# Mutations in a minibinder against a C40 family peptidase

The target was a C40 family peptidase from Bacilli.

Target sequence: MDGGNFHYGELISEYIGGSGANISGDFKIVLAEIEKYQGWPYKWGGKSPTQGFDCSGLTSWGLKQIGIDLPSYALSQYELTEPIDPSQAQPGDLIFFKGTYQSPDHISHVGFYIDENTMYDSENAGIGYHSWKTPYWQQHFAGIHRVKR

Starting binder sequence: MTEREFLEEALAIWEQMRDAVRNGVSAEEAYALAFPDYPPPFPPIDDPEATYEKNIARLRKLLQ

All structures and effects described here came from computational prediction, and binding was never measured.

## 1. Pro43 to Ser

The predicted outcome of mutating Pro43 to Ser was a gain in binding. This binder loop residue kept its backbone hydrogen bond to target Asn124 and its packing against target Tyr136 and Trp137. Serine added hydrogen bonds to target Glu123 and Asn124, so a small hydroxyl side chain probably suited this polar spot better than proline. The variant became the reference, the design on which further mutations were made.

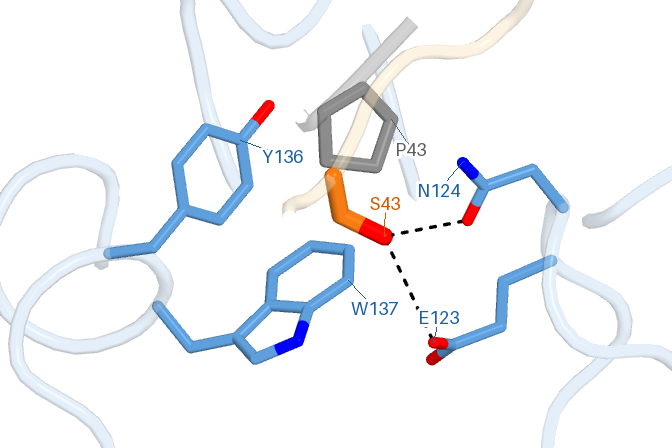
Pro43 to Ser beside target Glu123, Asn124, Tyr136 and Trp137, with the old side chain gray, the new one orange and target residues blue. Here and below, any dashes link polar atoms that lie close in one sampled model; the text goes by what most predictions agree on, which may be fewer bonds.

## 2. Tyr31 to Phe, Phe42 to Glu, Pro44 to Arg

Carrying Tyr31 to Phe, Phe42 to Glu and Pro44 to Arg, the binder was predicted to bind like the reference. In helix 2, Phe31 lay against target Asn124 as tyrosine had. In the loop, Glu42 lost a backbone hydrogen bond to target Tyr136, and Arg44 only grazed that ring. New packing by binder Tyr38 and Leu59 may have compensated. The reference was unchanged.

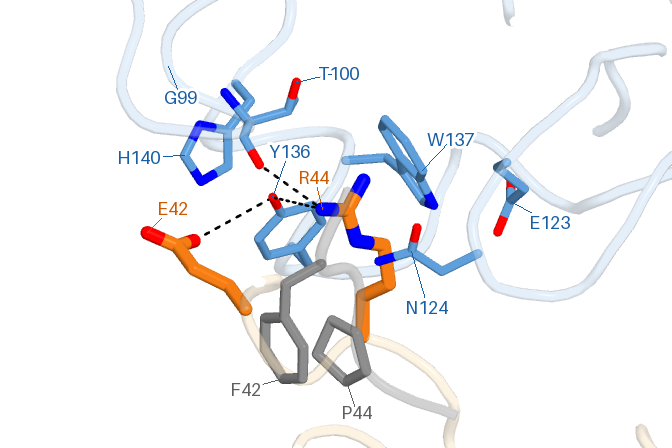
Phe42 to Glu and Pro44 to Arg near target Gly99, Asn124 and Tyr136.

## 3. Asn55 to Ser

One change was made in binder helix 3, Asn55 to Ser, and predicted binding declined. Both residues packed against target Gly39, but only asparagine hydrogen-bonded to the backbone of target Ala125. Serine was probably too short to reach it. Asn55 was retained.

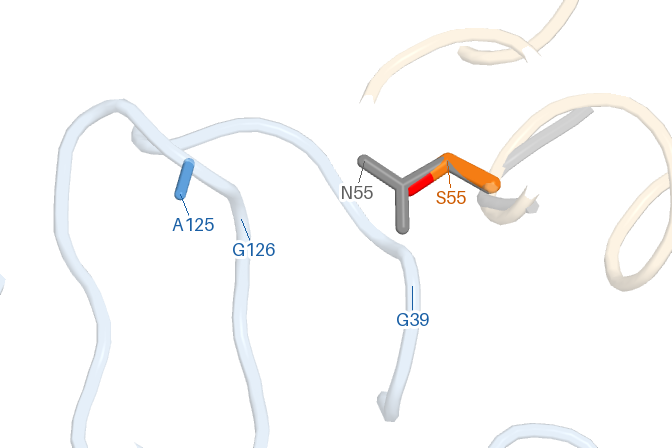
Asn55 to Ser near target Gly39, Ala125 and Gly126.

## 4. Pro41 to Ile, Phe42 to Met, Ile45 to Val

The modelled outcome of Pro41 to Ile, Phe42 to Met and Ile45 to Val was no real change in binding. Ile41 and Val45 preserved the loop's packing on target Tyr42, Asn124 and Ala125. Met42 traded a backbone hydrogen bond to target Tyr136 for one to Thr100 and settled against Thr100 and Tyr101, while binder Ser43 lost its side-chain hydrogen bonds. Gains and losses apparently balanced, and the mutations were not kept.

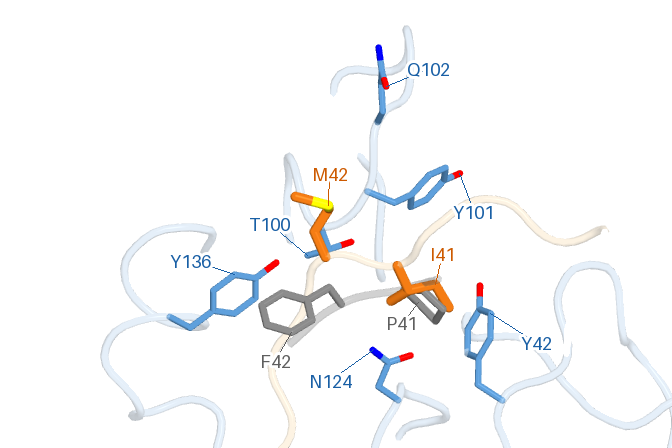
Pro41 to Ile and Phe42 to Met near target Tyr42, Thr100, Tyr101 and Tyr136.

## 5. Phe35 to Asn

With Phe35 mutated to Asn, the binder was expected to bind as the reference did. The loop phenylalanine had only brushed target Tyr42, and asparagine made no lasting contact, suggesting that the ring contributed little. The reference stood.

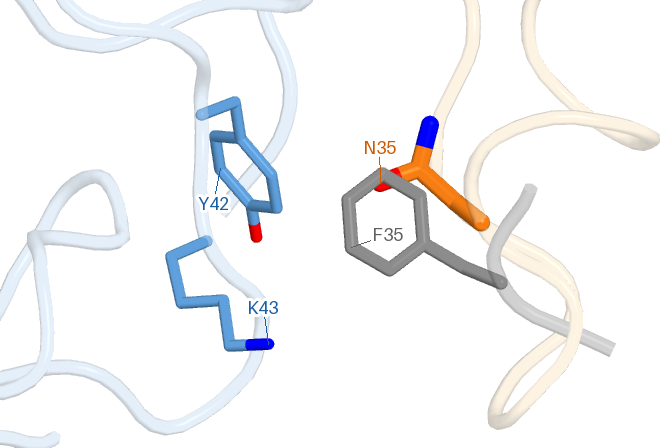
Phe35 to Asn near target Tyr42 and Lys43.

## 6. Tyr38 to Asn, Pro40 to Ala

Two loop changes were made, Tyr38 to Asn and Pro40 to Ala, and predicted binding improved. Tyr38 had rested on target Trp44, whereas Asn38 hydrogen-bonded to the backbone of target Tyr42 and Trp44 and packed against Tyr42. An amide, which both donates and accepts hydrogen bonds, plausibly suited this exposed backbone. Ala40 made little contact but may have let the loop shift, so neither mutation could be credited alone. Both entered the reference.

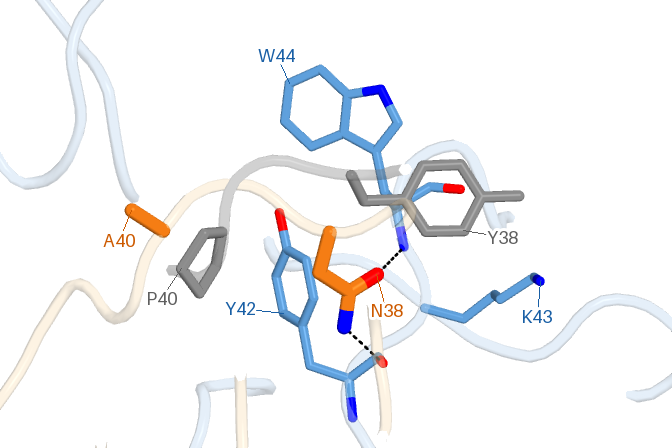
Tyr38 to Asn and Pro40 to Ala near target Tyr42, Lys43 and Trp44.

## 7. Ser43 to Trp, Arg58 to Gln

The computed outcome of Ser43 to Trp and Arg58 to Gln was a loss of binding. Trp43 spread onto target Tyr42 and Thr100 and hydrogen-bonded to the Thr100 backbone, but gave up serine's side-chain bonds to target Glu123 and Asn124. In helix 3, Gln58 still touched target Gln38 but lacked arginine's hydrogen bonds to the backbone of target Glu35 and Gln38. The added bulk apparently did not repay these polar losses, and both mutations were dropped.

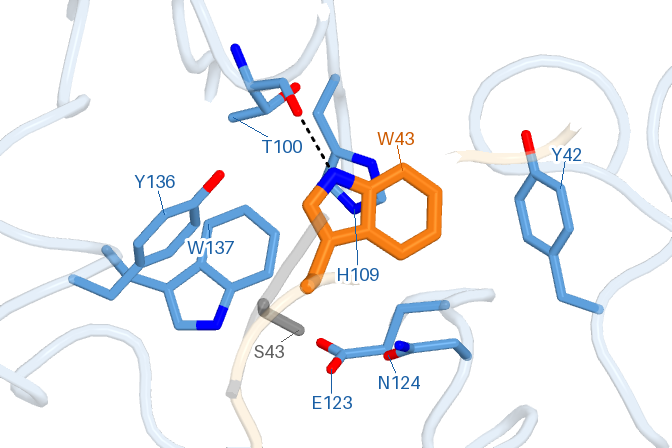
Ser43 to Trp among target Tyr42, Thr100, Glu123, Asn124, Tyr136 and Trp137.

## 8. Trp14 to Ala, Phe35 to Leu, Asp37 to Gly

Carrying Trp14 to Ala, Phe35 to Leu and Asp37 to Gly, the binder was predicted to bind far worse than the reference. Trp14, in helix 1, had covered target Pro41 and Gly126 and hydrogen-bonded to the backbone of target Gly39; alanine reached none of them. In the loop, Leu35 moved from target Pro41 to Lys43, and Gly37 lost a marginal contact with target Trp44. Removal of the large ring was the likeliest cause, though it was not tested alone. The variant was set aside.

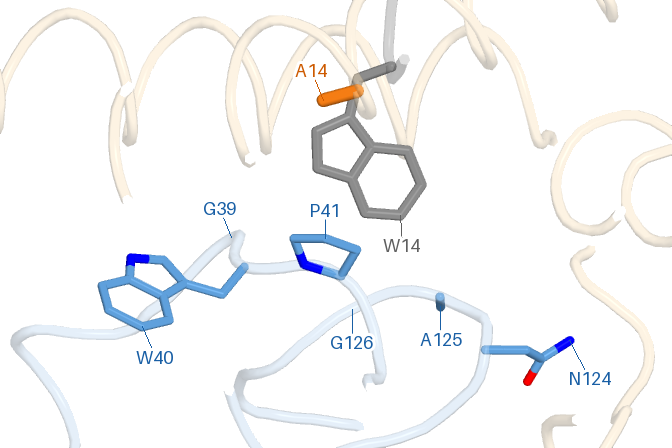
Trp14 to Ala near target Gly39, Trp40, Pro41 and Gly126.

## 9. Glu9 to Lys, Phe35 to Leu, Phe42 to Met

The binder received Glu9 to Lys, Phe35 to Leu and Phe42 to Met, and modelled binding improved. Position 9, in helix 1, stayed clear of the target, and Leu35 only skimmed target Pro41. Phe42 had by now occupied a site lined by target Tyr42, Thr100, His109, Glu123, Asn124 and Trp137, whereas Met42 packed only on Asn124. Binder Ala40 gained target Tyr42 and Asn124, and binder Trp14 gained Ala125. The loop may have reseated, but the contacts did not clearly explain the gain. All three mutations were carried forward.

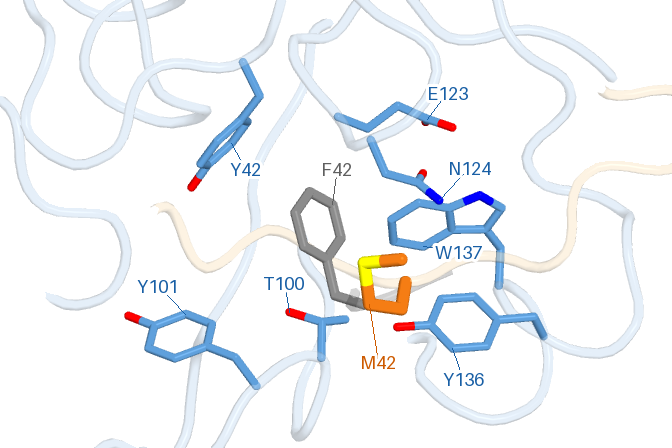
Phe42 to Met near target Tyr42, Thr100, Glu123, Asn124 and Trp137.

## 10. Glu8 to Lys, Ala10 to Gly, Ile13 to Ala

The predicted outcome of Glu8 to Lys, Ala10 to Gly and Ile13 to Ala, all in helix 1, was a gain in binding. Position 8 made no steady contact before or after, and the smaller residues at 10 and 13 withdrew from target Pro41. However, binder Phe6 gained packing on target Pro41 and Lys43, and binder Glu3 regained target Trp40. Trimming this face may have let the helix sit closer. This variant became the reference.

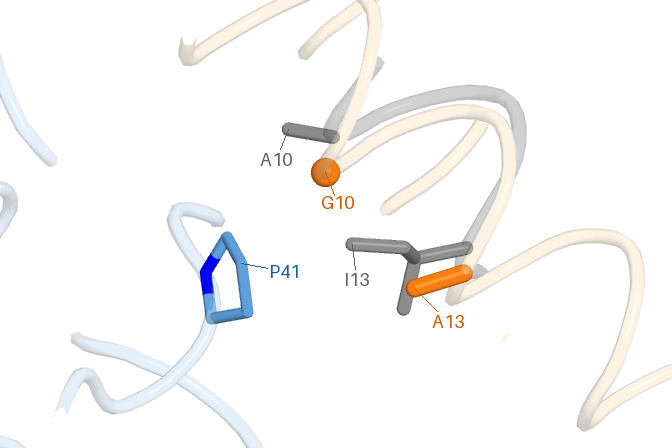
Ala10 to Gly and Ile13 to Ala beside target Pro41.

## 11. Asn38 to Leu, Met42 to Leu, Leu62 to Glu

With Asn38 to Leu, Met42 to Leu and Leu62 to Glu, the binder was expected to bind much more weakly than the reference. The nonpolar Leu38 could not reproduce asparagine's hydrogen bonds to the backbone of target Tyr42 and Trp44. Leu42 loosened from target Asn124, as did binder Ala40, suggesting a poorly anchored loop. Position 62, in helix 3, remained peripheral near target Lys36. None was retained.

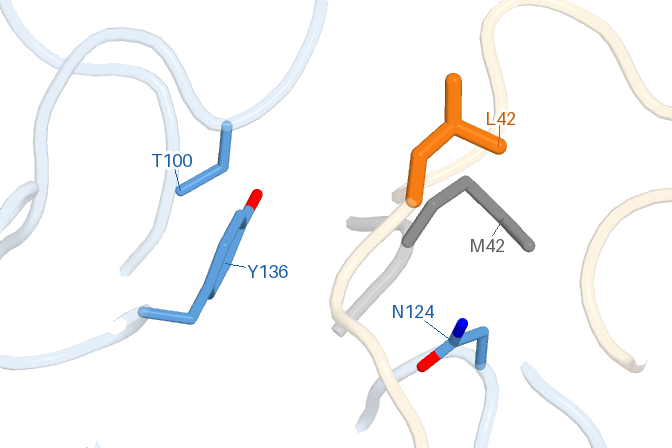
Met42 to Leu near target Thr100, Asn124 and Tyr136.

## 12. Tyr31 to His, Asn38 to Val

Two changes were made, Tyr31 to His and Asn38 to Val, and computed binding declined. His31 kept the contact with target Asn124. Val38 packed on target Tyr42 without asparagine's hydrogen bonds, and binder Pro41 slipped off target Thr100 and His109. Together with step 11, this pointed to a need for a polar side chain at 38. The reference was kept.

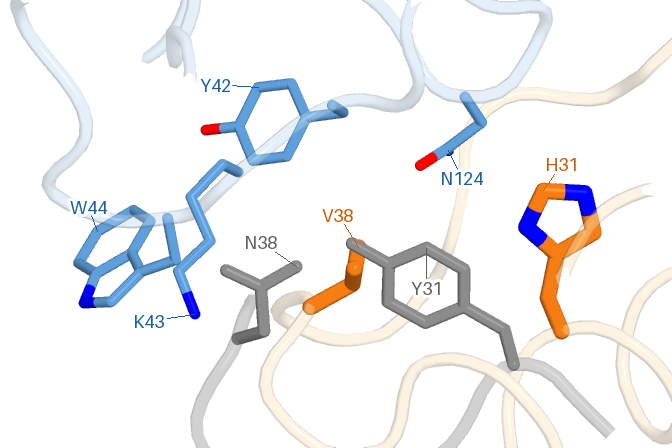
Asn38 to Val and Tyr31 to His near target Tyr42, Trp44 and Asn124.

## 13. Ser26 to Pro, Ala40 to Gly, Ile45 to Met

The modelled outcome of the loop mutations Ser26 to Pro, Ala40 to Gly and Ile45 to Met was essentially unchanged binding. Position 26 stayed off the interface, and Met45 packed on target Ala125 as isoleucine had. Gly40 lost alanine's packing on target Tyr42 and Asn124, and binder Asn38 lost its bond to Tyr42. A new backbone hydrogen bond from binder Met42 to target Tyr136 perhaps offset this. The mutations were not adopted.

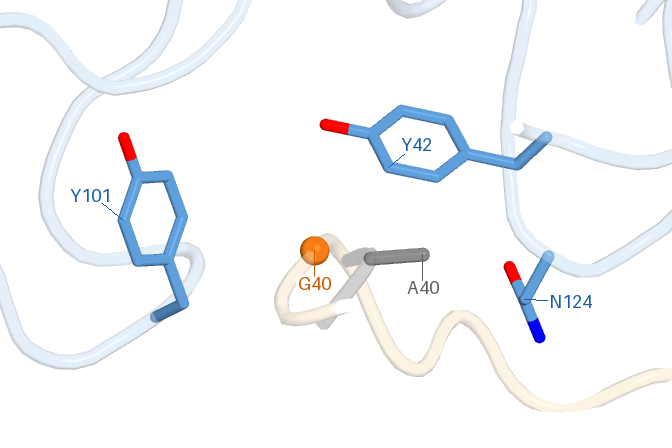
Ala40 to Gly near target Tyr42, Tyr101 and Asn124.

## 14. Leu7 to Phe, Pro44 to Arg, Arg58 to Glu

Carrying Leu7 to Phe, Pro44 to Arg and Arg58 to Glu, the binder had far weaker predicted binding than the reference. Phe7 maintained the helix 1 contact with target Trp40, and Arg44 drew back from target Tyr136, as had been tolerated in step 2. Glu58 lost the hydrogen bonds to the backbone of target Glu35 and Gln38. A carboxylate cannot donate to backbone carbonyls and might be repelled by Glu35, making this mutation the leading suspect. The reference stood.

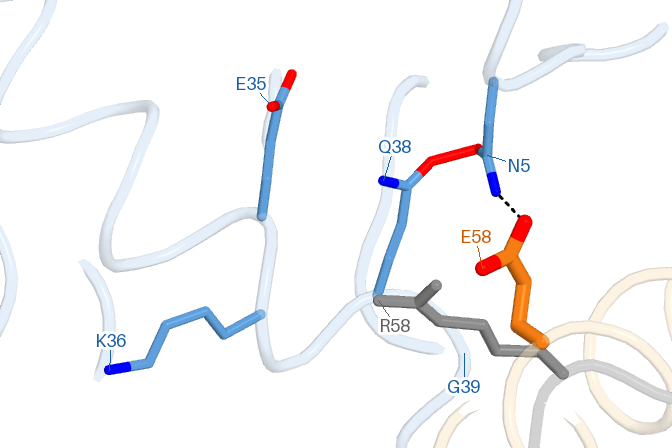
Arg58 to Glu near target Glu35, Lys36 and Gln38.

## 15. Pro41 to His, Pro44 to Asn, Leu59 to Thr

The binder received Pro41 to His, Pro44 to Asn and Leu59 to Thr, and predicted binding fell sharply. Binder Pro41 had come to fill the site formed by target Tyr42, Thr100, His109, Glu123 and Trp137; histidine lay instead against Tyr101 and Asn124. Asn44 still touched target Tyr136, but Thr59, in helix 3, lost leucine's packing on target Trp40. These packing losses, and perhaps a floppier loop lacking two prolines, may have acted together. The variant was discarded.

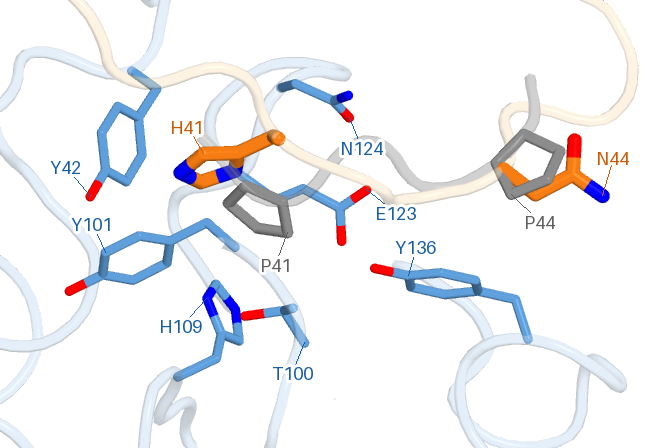
Pro41 to His and Pro44 to Asn near target Tyr42, Tyr101, His109, Asn124 and Tyr136.

## 16. Met1 to Ile, Phe6 to Ile, Trp14 to Phe

The computed outcome of Met1 to Ile, Phe6 to Ile and Trp14 to Phe was no appreciable change in binding. The N-terminal Ile1 formed a backbone hydrogen bond with target Thr50. Ile6 kept target Trp40 and Gln51 and added Thr50, but left Pro41, Lys43 and Gly52. Phe14 lost the hydrogen bond to target Gly39 yet packed on target Trp40 and Pro41. Set against alanine in step 8, this suggested that aromatic bulk at 14 mattered more than the hydrogen bond. The reference was unchanged.

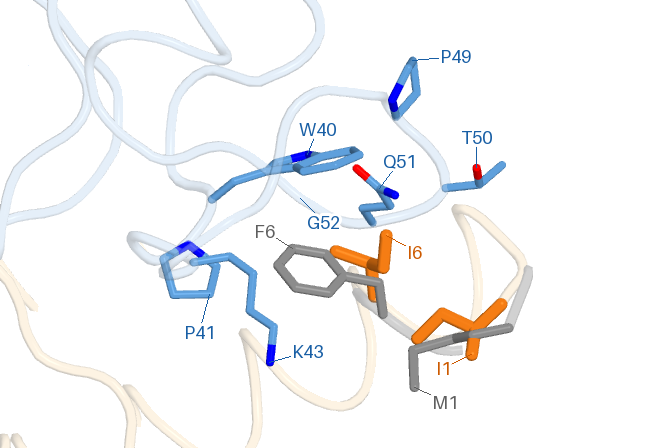
Phe6 to Ile and Met1 to Ile near target Trp40, Pro41, Thr50 and Gln51.

## 17. Phe6 to Met, Pro41 to Asp, Met42 to Arg

With Phe6 to Met, Pro41 to Asp and Met42 to Arg, the binder was expected to bind much like the reference. Met6 packed on target Trp40, Thr50 and Gln51, as isoleucine had. Asp41 left proline's site for target Tyr101 and the backbone of Gln102, while Arg42 hydrogen-bonded to target Tyr42 and His109. Binder Asp37 also formed a salt bridge with target Lys43. These polar contacts may have compensated for the vacated site, unlike in step 15. The mutations were not kept.

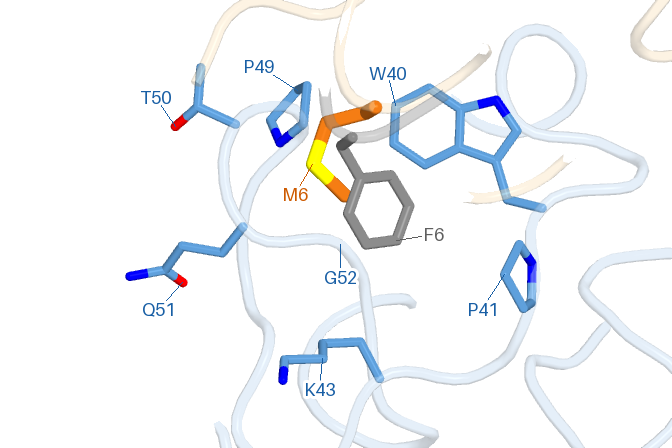
Phe6 to Met near target Trp40, Pro41, Thr50 and Gln51.

## Final design and target preferences

The best design was the reference from step 10, which combined the mutations of steps 1, 6, 9 and 10. It was predicted to bind far better than the starting binder, with a confidently modelled interface.

Final binder sequence: MTEREFLKKGLAAWEQMRDAVRNGVSAEEAYALALPDNPAPMSPIDDPEATYEKNIARLRKLLQ

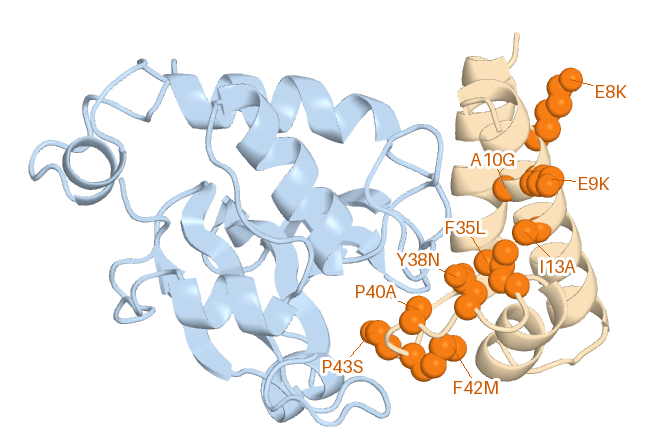
The final complex, with the target pale blue, the binder pale orange and side chains that differ from the start as orange spheres.

Around target Trp40 and Pro41, the predictions favored hydrophobic side chains at binder positions 6, 7 and 59 and an aromatic ring at 14. Small residues at 10 and 13 accompanied a predicted gain. Exposed target backbone favored polar partners of suitable reach: binder Asn38 for target Tyr42 and Trp44, Asn55 for Ala125, and Arg58 for Glu35 and Gln38. In the binder loop, the models favored serine at 43 beside target Asn124, Tyr136 and Trp137, and proline at 41, in the site around target His109, although other residues were tolerated at 41 when 42 also changed. Binder positions 35, 42 and 45 accepted several side chains.

The clearest change to avoid was shortening Asn55, which lowered predicted binding on its own. The predictions also disfavored nonpolar residues at 38, alanine at 14, replacement of Arg58, tryptophan at 43, and histidine at 41 combined with threonine at 59, though each was seen only alongside other mutations.